# Minibinder mutations against a YCII-related domain-containing protein

The target was a YCII-related domain-containing protein from Sphingomonadales.

Target sequence: MTATGWKLDPACRELLLDLFPPHWHDMIADHITLAGHAAKDAPLPTETTATVIGHADDGEGLEALVVAIAGSAKRPDGSIFHITWSLDRALGRKAVESNELLTRDGWRPLAVPIEITIIPARF

Starting binder sequence: SSLTEELLVLAEYFDQLEAQAIAMETFEENGVRLSQREQLAFLRSIPKRQRELAAGRGGRRSLSPAERARLWRERQ

The predicted pose of the binder on its target:
């Protein structure tokens, strides 16, 4: 099973870590998923820019940044593009829970959206 | 001191996102225009300031977050 999406440009990742220091012990800050179940030869996405537009933290060990790609934060399946930012594994938190966090609890818009470079990838 | 420097006190009273939002509204209300570089520098300074305050451990922690926010607004 292969996921497709984007990795964060390393310099942009460091900028975002300065702007949003990880709240929880386990830093992730790694990628944006487009599709979680893709064929090994599925085409990569072509976008190389994303805009960080929101932040979510449930106070219970899960933090994520919301992103827009090509003008929309909506994935094709209706879920929300995001970067799992930090989590607390000792509280049993897992990165996949970010989808429900954003849908159920919503997210806070950033005062200034932040444009970043992203790199199409399989992972 | 400049309005940018004055607004760093927001880090003492508000969480990071709220402090940043209040500051951007205040810049707009006062006609202050910041370049993109200046905006990012200010946005980065809020969490930096909050970490410094947490390391310094001030006595103001006896007030609830709501009480601190109210006092700040009354000072305006």
């Amino acid at each position: 099973m292969t996921a497709t999406g984007w990795k964060l440009d390393p310099a942009c990742r460091e900028l975002l870590l300065d702007l949003f220091p990880p709240h929880w012990h386990d830093m992730i800050a790694d990628h944006i998923t487009l599709a979680g179940h893709a064929a090994k030869d599925a085409p990569l996405p072509t976008e190389t820019t994303a805009t960080v537009i929101g932040h979510a933290d449930d106070g219970e060990g899960l933090e994520a940044l919301v992103v827009a790609i090509a003008g929309s934060a909506k994935r094709p399946d209706g879920s929300i593009f995001h970067i799992t930012w930090s989590l607390d594994r000792a509280l049993g938190r897992k990165a996949v829970e970010s989808n429900e966090l954003l849908t159920r609890d919503g997210w806070r818009p950033l005062a200034v959206p932040i444009e970043i470079t992203i790199i199409p990838a399989r992972f | 001191s400049s309005l940018t420097e004055e607004l760093l006190v927001l880090a003492e009273y508000f969480d990071q996102l709220e402090a940043q939002a209040i500051a951007m509204e205040t810049f707009e209300e006062n006609g202050v225009r910041l370049s993109q570089r200046e905006q990012l520098a200010f946005l980065r300074s809020i969490p930096k300031r909050q970490r410094e305050l947490a390391a310094g451990r001030g006595g103001r922690r006896s007030l609830s977050p709501a009480e601190r926010a109210r006092l700040w607004r009354e000072r305006q």

All structures, and every verdict on whether a mutation helped, hurt or maintained binding, came from computation rather than measurement.

## Design 1: p.Leu17Ala + p.Ala21Met + p.Gln39Asn

This design was expected to be a much weaker binder than the starting sequence, which served as the first reference. It could not be placed reliably on the target. Binder Leu17, in helix 2, had rested against target His55 and Arg108, while Ala21 and Gln39 only grazed target Ala111 and Val112, respectively. Shrinking leucine to alanine may have removed useful nonpolar surface, although the other mutations could have contributed.

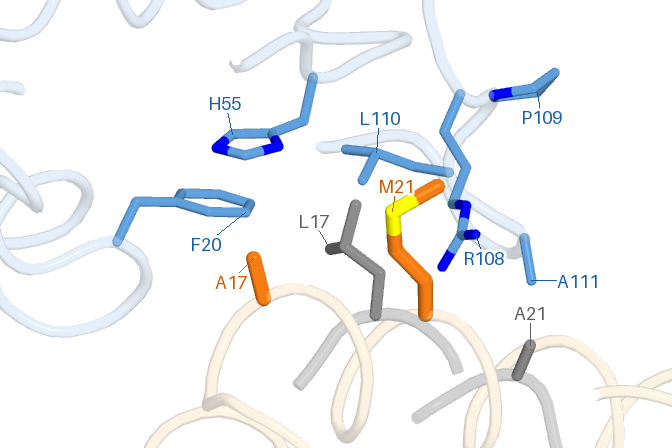
Mutations p.Leu17Ala + p.Ala21Met near target His55, Arg108 and Ala111, with old side chains gray, new ones orange and target residues blue. Throughout, dashed lines are the polar contacts of just the one model drawn; the text follows the consensus of the predictions, so the two can differ.

## Design 2: p.Leu17Tyr + p.Leu40Glu

These mutations were predicted to be strongly deleterious, and no dependable complex emerged. Tyrosine may have been too bulky for leucine's place beside target His55 and Arg108. In helix 3, glutamate introduced a charge where binder Leu40 had lightly touched the nonpolar target residues Leu19 and Ile114.

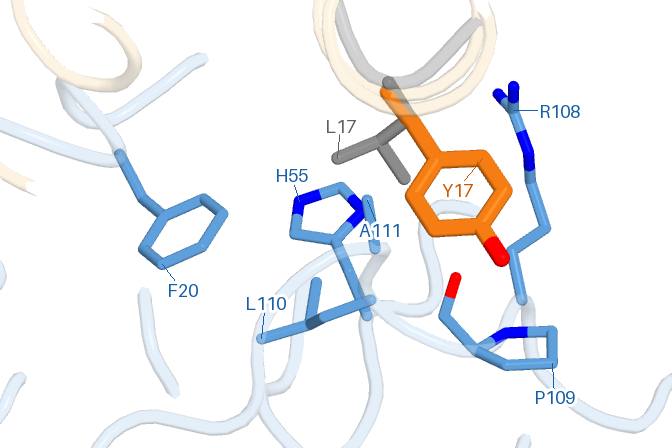
Mutation p.Leu17Tyr, laid onto the earlier design's pose, near target His55 and Arg108.

## Design 3: p.Gln16Trp + p.Arg44Lys

A weaker binder was expected from this pair. Binder Gln16 had formed a hydrogen bond to the backbone of target Leu19, whereas tryptophan lay against target Phe20 and His55. Like arginine, binder Lys44 touched target Leu15, Asp18 and Leu19, but it lacked the salt bridge to Asp18. The new aromatic contacts apparently did not make up for the lost polar ones.

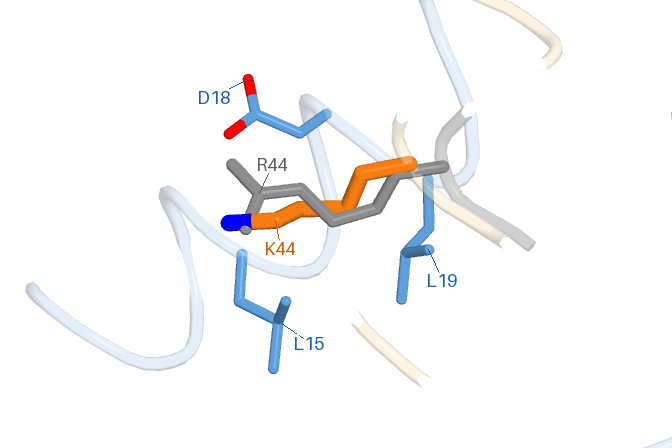
Mutation p.Arg44Lys beside target Leu15, Asp18 and Leu19.

## Design 4: p.Leu17Glu + p.Gln20Ile + p.Leu43Lys

The prediction for this combination was strongly deleterious, with the binder's placement left uncertain. Charged residues replaced the binder leucines that had met target His55 and Arg108 (Leu17) and target Val112 (Leu43). Binder Gln20, at the edge of target Ala111, also lost its amide. Glutamate might in principle have paired with Arg108, but burying charges at formerly nonpolar contacts is often costly.

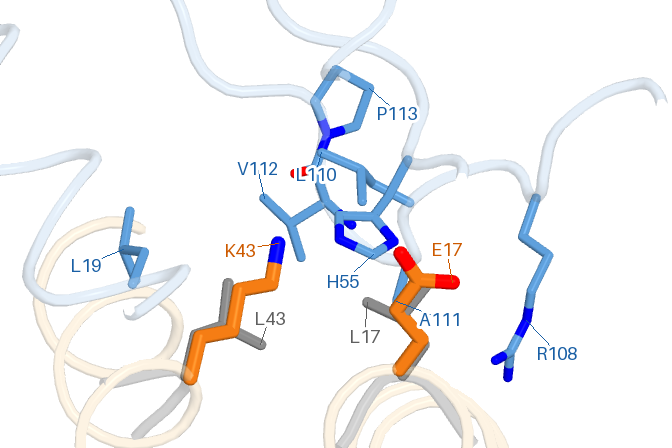
Mutations p.Leu17Glu + p.Leu43Lys, laid onto the earlier design's pose, near target His55, Arg108 and Val112.

## Design 5: p.Gln16Ala + p.Leu53Arg

This variant was expected to be a far weaker binder. Binder Ala16 lost the hydrogen bond to target Leu19 and offered nothing in its place, although neighboring Leu17 gained contact with target Phe20. Binder position 53 had no lasting contact with either side chain. Emptying position 16 was the more visible explanation, but an effect of Arg53 on helix 3 remained possible.

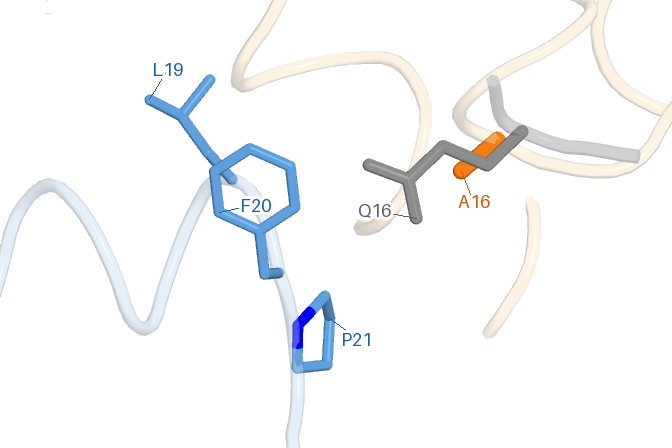
Mutation p.Gln16Ala near target Leu19, Phe20 and Pro21.

## Design 6: p.Glu18Asp + p.Lys48Arg

These mutations were predicted to be beneficial, and the design became the reference. Binder Glu18, in helix 2, had only brushed target Arg108, but aspartate formed a salt bridge with it. The shorter side chain probably held its carboxylate in a better position. Binder residue 48 made no persistent contact before or after, while binder Arg51 gained contact with target Pro21.

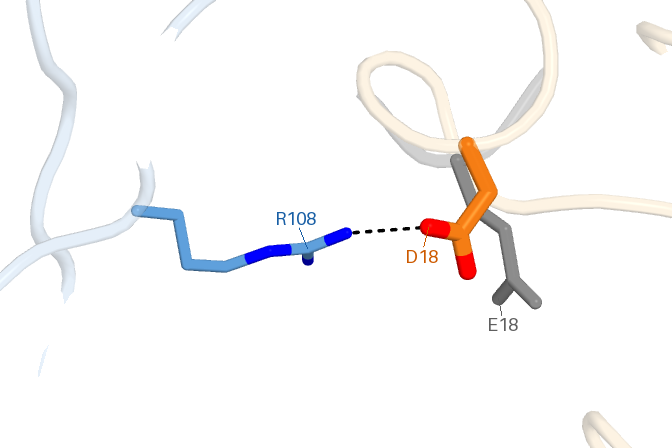
Mutation p.Glu18Asp beside target Arg108.

## Design 7: p.Ser45Glu + p.Ser62Asn

This pair was predicted to be neutral, so the reference was retained. Neither binder position 45, in helix 3, nor position 62, in a loop, engaged the target before or after. Such sites can often exchange one polar residue for another with little consequence.

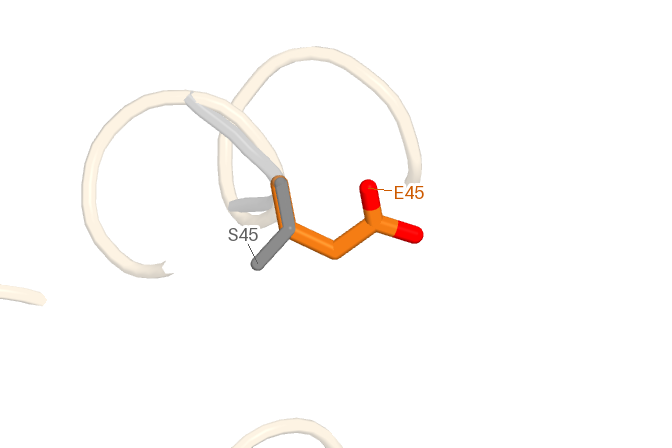
Mutation p.Ser45Glu, with no target residue close enough to be drawn.

## Design 8: p.Asp18Trp + p.Ala21Pro

A much weaker binder was expected here, and the model offered no trustworthy arrangement of the complex. Tryptophan removed the carboxylate that had paired with target Arg108. Proline, replacing a binder alanine that skimmed target Ala111, lacks a backbone amide hydrogen and may have distorted helix 2.

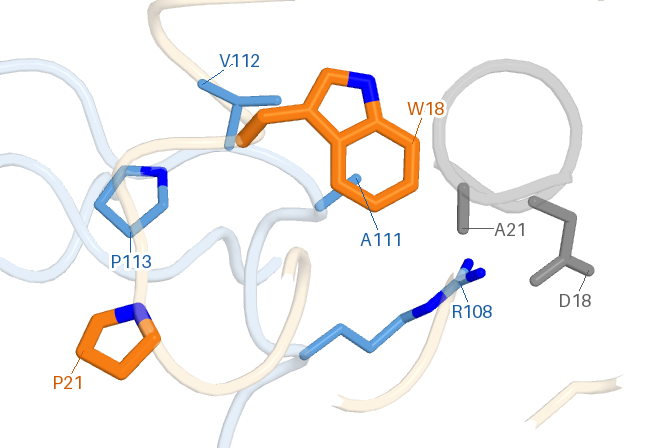
Mutations p.Asp18Trp + p.Ala21Pro, laid onto the earlier design's pose, near target Arg108 and Ala111.

## Design 9: p.Leu43Ile + p.Arg51Trp

Together these mutations were predicted to be highly deleterious, leaving the binding mode unresolved. Binder Leu43 had sat against target Val112, and Arg51 against target Pro21. Isoleucine branches closer to the backbone than leucine, and tryptophan replaces a flexible, charged chain with rigid rings. Either change of shape could have spoiled the fit of helix 3.

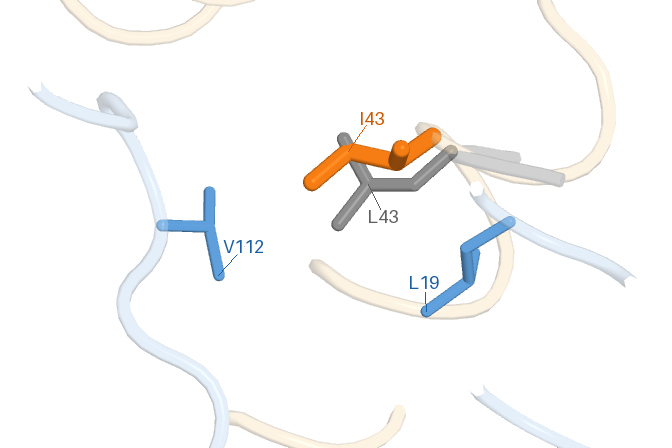
Mutation p.Leu43Ile near target Leu19 and Val112.

## Design 10: p.Asp15Gln + p.Gln20Phe + p.Arg51Phe

This design was expected to be a far weaker binder and could not be docked convincingly. Neutral glutamine could not reproduce the salt bridge from binder Asp15, a loop residue, to target Arg108. The phenylalanines added rigid bulk near target Ala111 and Pro21, where flexible polar side chains had been.

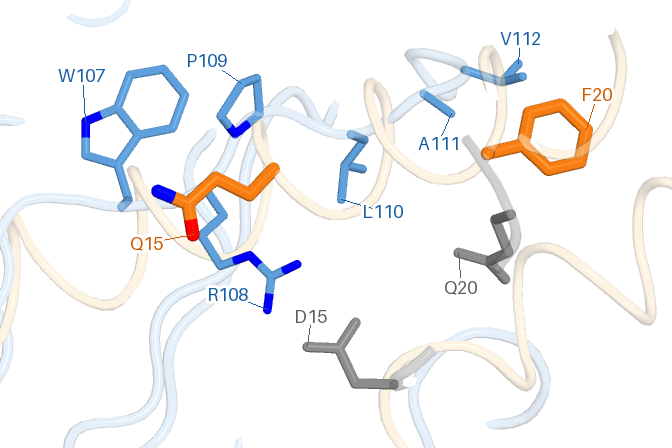
Mutations p.Asp15Gln + p.Gln20Phe, laid onto the earlier design's pose, near target Arg108, Ala111 and Val112.

## Design 11: p.Gln16Phe + p.Gln39Lys + p.Pro47Val

A stronger binder was expected from these mutations, and all were carried into the new reference. Binder Phe16 traded glutamine's hydrogen bond for contact with target Leu19 and Phe20. Val47 kept proline's contact with target Pro21 and added Leu19, while Lys39 lay against target Val112 as glutamine had. Nonpolar side chains plausibly suited the hydrophobic patch around Leu19.

Elsewhere, binder Gln20 settled against target Ala111 and formed hydrogen bonds to the backbone of Ala111 and Val112. Binder Arg44 drew back from target Asp18 and Leu19 but kept its salt bridge. No single mutation could be credited.

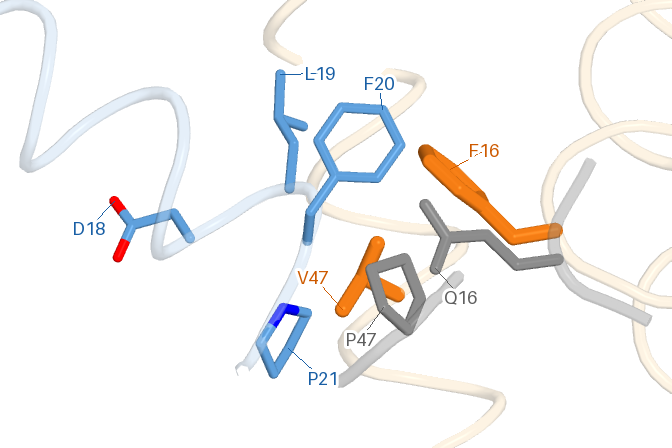
Mutations p.Pro47Val + p.Gln16Phe beside target Leu19, Phe20 and Pro21.

## Design 12: p.Gln20Tyr + p.Ser62Arg

The pair was predicted to be severely deleterious, and no credible complex was obtained. Tyrosine removed the binder amide that had bonded to the backbone of target Ala111 and Val112, and its ring was unlikely to match that geometry. Binder position 62 had been clear of the target and had tolerated asparagine, making position 20 the likelier cause.

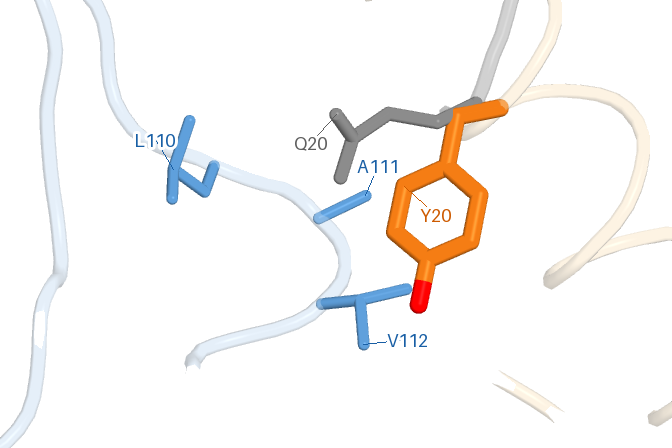
Mutation p.Gln20Tyr, laid onto the earlier design's pose, near target Leu110, Ala111 and Val112.

## Design 13: p.Arg44Lys + p.Arg60Leu

These mutations were predicted to be beneficial and entered the reference. Binder Lys44 kept the salt bridge to target Asp18 and also nestled against that residue, while binder Gln20 added contact with target Val112. Binder loop position 60 stayed off the interface. Lysine had failed to form this bridge in design 3, so its value probably depended on the surrounding residues.

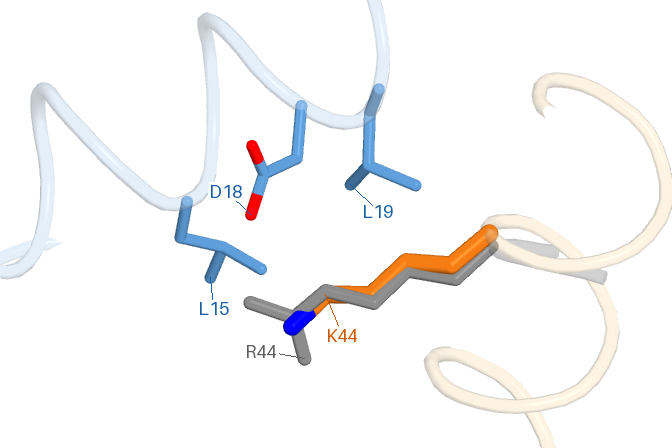
Mutation p.Arg44Lys beside target Leu15, Asp18 and Leu19.

## Design 14: p.Leu17Met + p.Ala21Ile + p.Leu40Ala

This variant was expected to be a much weaker binder. Binder Met17 still met target Arg108 but exchanged His55 for Leu110. Ile21, like alanine, hardly reached target Ala111. Ala40 gave up leucine's light contacts with target Leu15, Leu19, Val112 and Ile114. Binder Phe16 also lost target Leu19, although Lys44 gained Leu15 and Leu19. Even the faint contacts of Leu40 may have helped to seat the helices.

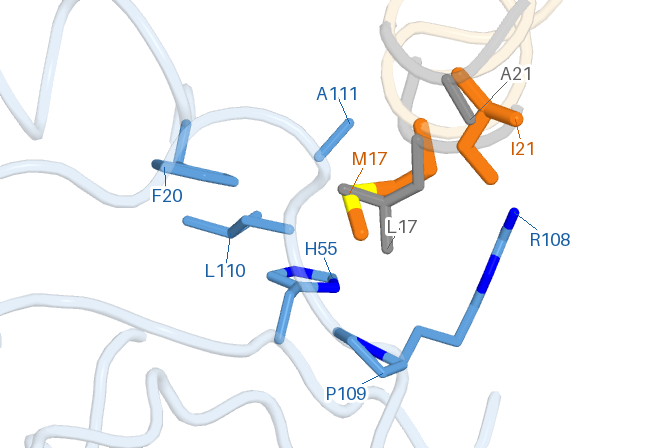
Mutations p.Leu17Met + p.Ala21Ile near target His55, Arg108, Leu110 and Ala111.

## Design 15: p.Asp18Glu + p.Val47Pro

Restoring these starting residues was predicted to be deleterious. Binder Glu18 again only grazed target Arg108, supporting the inference that aspartate had the better length. Pro47 retained valine's contacts with target Leu19 and Pro21, but other binder residues shifted. Phe16 left target Leu19, Gln20 lost its hydrogen bond to target Val112, and Lys44 lost its salt bridge to target Asp18 while gaining Leu15 and Leu19.

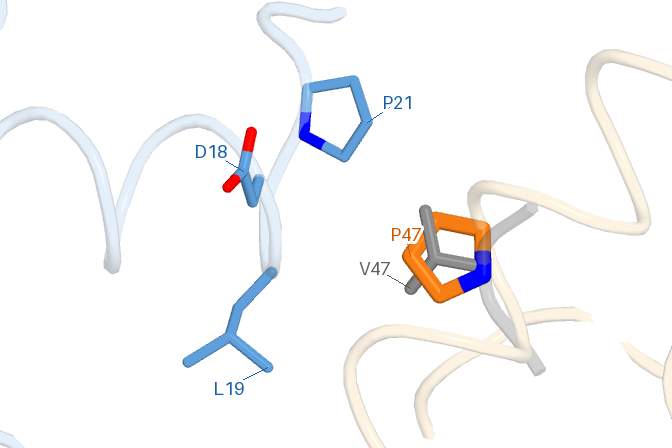
Mutation p.Val47Pro beside target Asp18, Leu19 and Pro21.

## Design 16: p.Leu17Arg + p.Leu40Phe + p.Arg51Lys

A far weaker binder was expected, and its position on the target was poorly defined. Binder Arg17 brought a positive charge to leucine's site beside target Arg108, inviting repulsion. Phe40 may have crowded the space near target Leu19 and Ile114, while Lys51 shortened the side chain that had reached target Pro21.

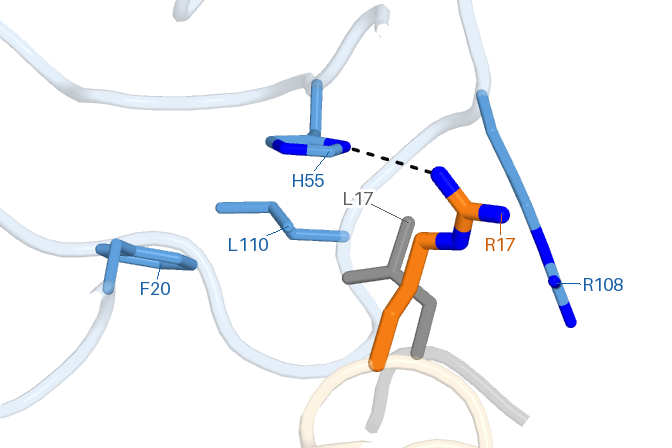
Mutation p.Leu17Arg near target His55, Arg108 and Leu110.

## Design 17: p.Asp15Ile + p.Lys44Glu

These mutations were predicted to be strongly deleterious. Binder Ile15 replaced the salt bridge to target Arg108 with a glancing contact. Binder Glu44 lost the bridge to target Asp18, which it would tend to repel, and only skimmed target Leu15 and Leu19. Binder Arg51 also lost target Pro21. The loss of charge pairing on both sides of the interface was a plausible cause.

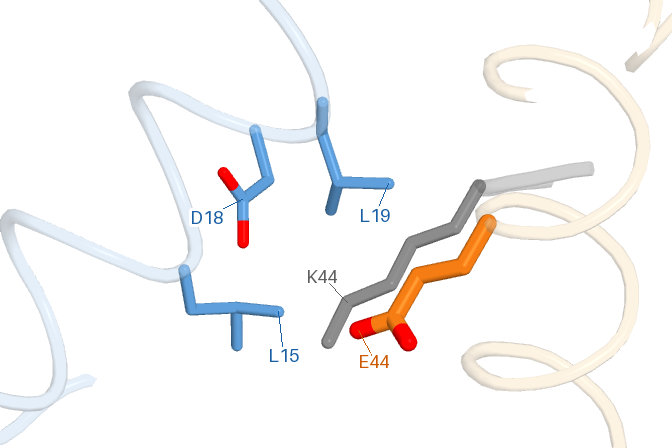
Mutation p.Lys44Glu near target Leu15, Asp18 and Leu19.

## Design 18: p.Gln20Phe + p.Leu43Phe + p.Lys44Tyr

This design was expected to be a much weaker binder, with no reliable bound structure. Binder Phe20 could not supply glutamine's hydrogen bonds to target Ala111 and Val112, Phe43 enlarged a side chain already against Val112, and Tyr44 removed the charge paired with target Asp18. Crowding and lost polar interactions may both have mattered.

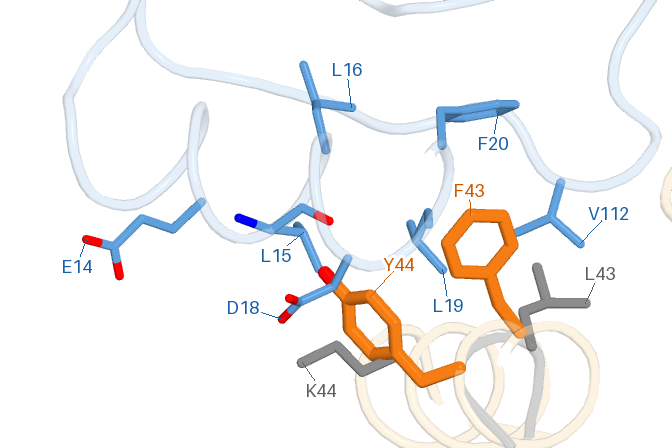
Mutations p.Lys44Tyr + p.Leu43Phe, laid onto the earlier design's pose, near target Asp18, Leu19 and Val112.

## The final design and what the target favored

Design 13 was the best overall and was expected to be a far stronger binder than the start, with a confidently modelled interface. It carried p.Gln16Phe + p.Glu18Asp + p.Gln39Lys + p.Arg44Lys + p.Pro47Val + p.Lys48Arg + p.Arg60Leu.

Final binder sequence: SSLTEELLVLAEYFDFLDAQAIAMETFEENGVRLSQREKLAFLKSIVRRQRELAAGRGGLRSLSPAERARLWRERQ

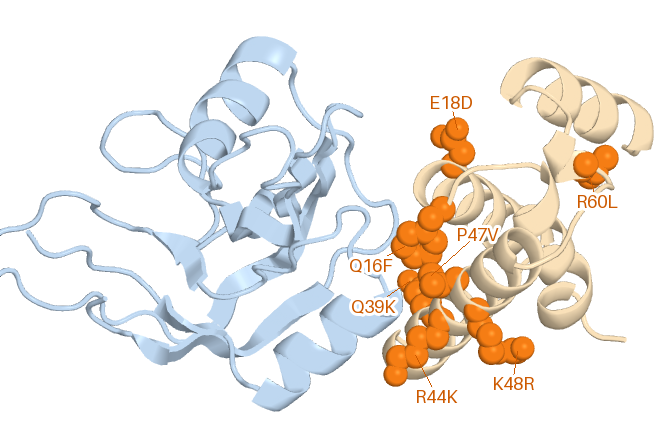
The whole final complex, with the target pale blue, the binder pale orange and side chains that differ from the start as orange spheres.

The predictions favored complementary charges: aspartates at binder positions 15 and 18 for target Arg108, and a positive residue at 44, finally lysine, for target Asp18. They favored nonpolar contact from binder Phe16 and Val47 to the target's Leu19, Phe20 and Pro21 patch, with Arg51 also against Pro21, and from Leu17 to target His55 and Arg108. Along the target loop from Ala111 to Pro113, binder Gln20 and Gln36 supplied hydrogen bonds to the backbone, while Met24, Lys39 and Leu43 covered Val112.

Because mutations always came in groups, preferences at individual positions remained inferences. Within that limit, the predictions argued against replacing binder Leu17, Leu40, Leu43 or Arg51, putting a ring at position 20, enlarging Ala21 or placing proline there, shrinking position 16 to alanine, and removing or reversing the paired charges.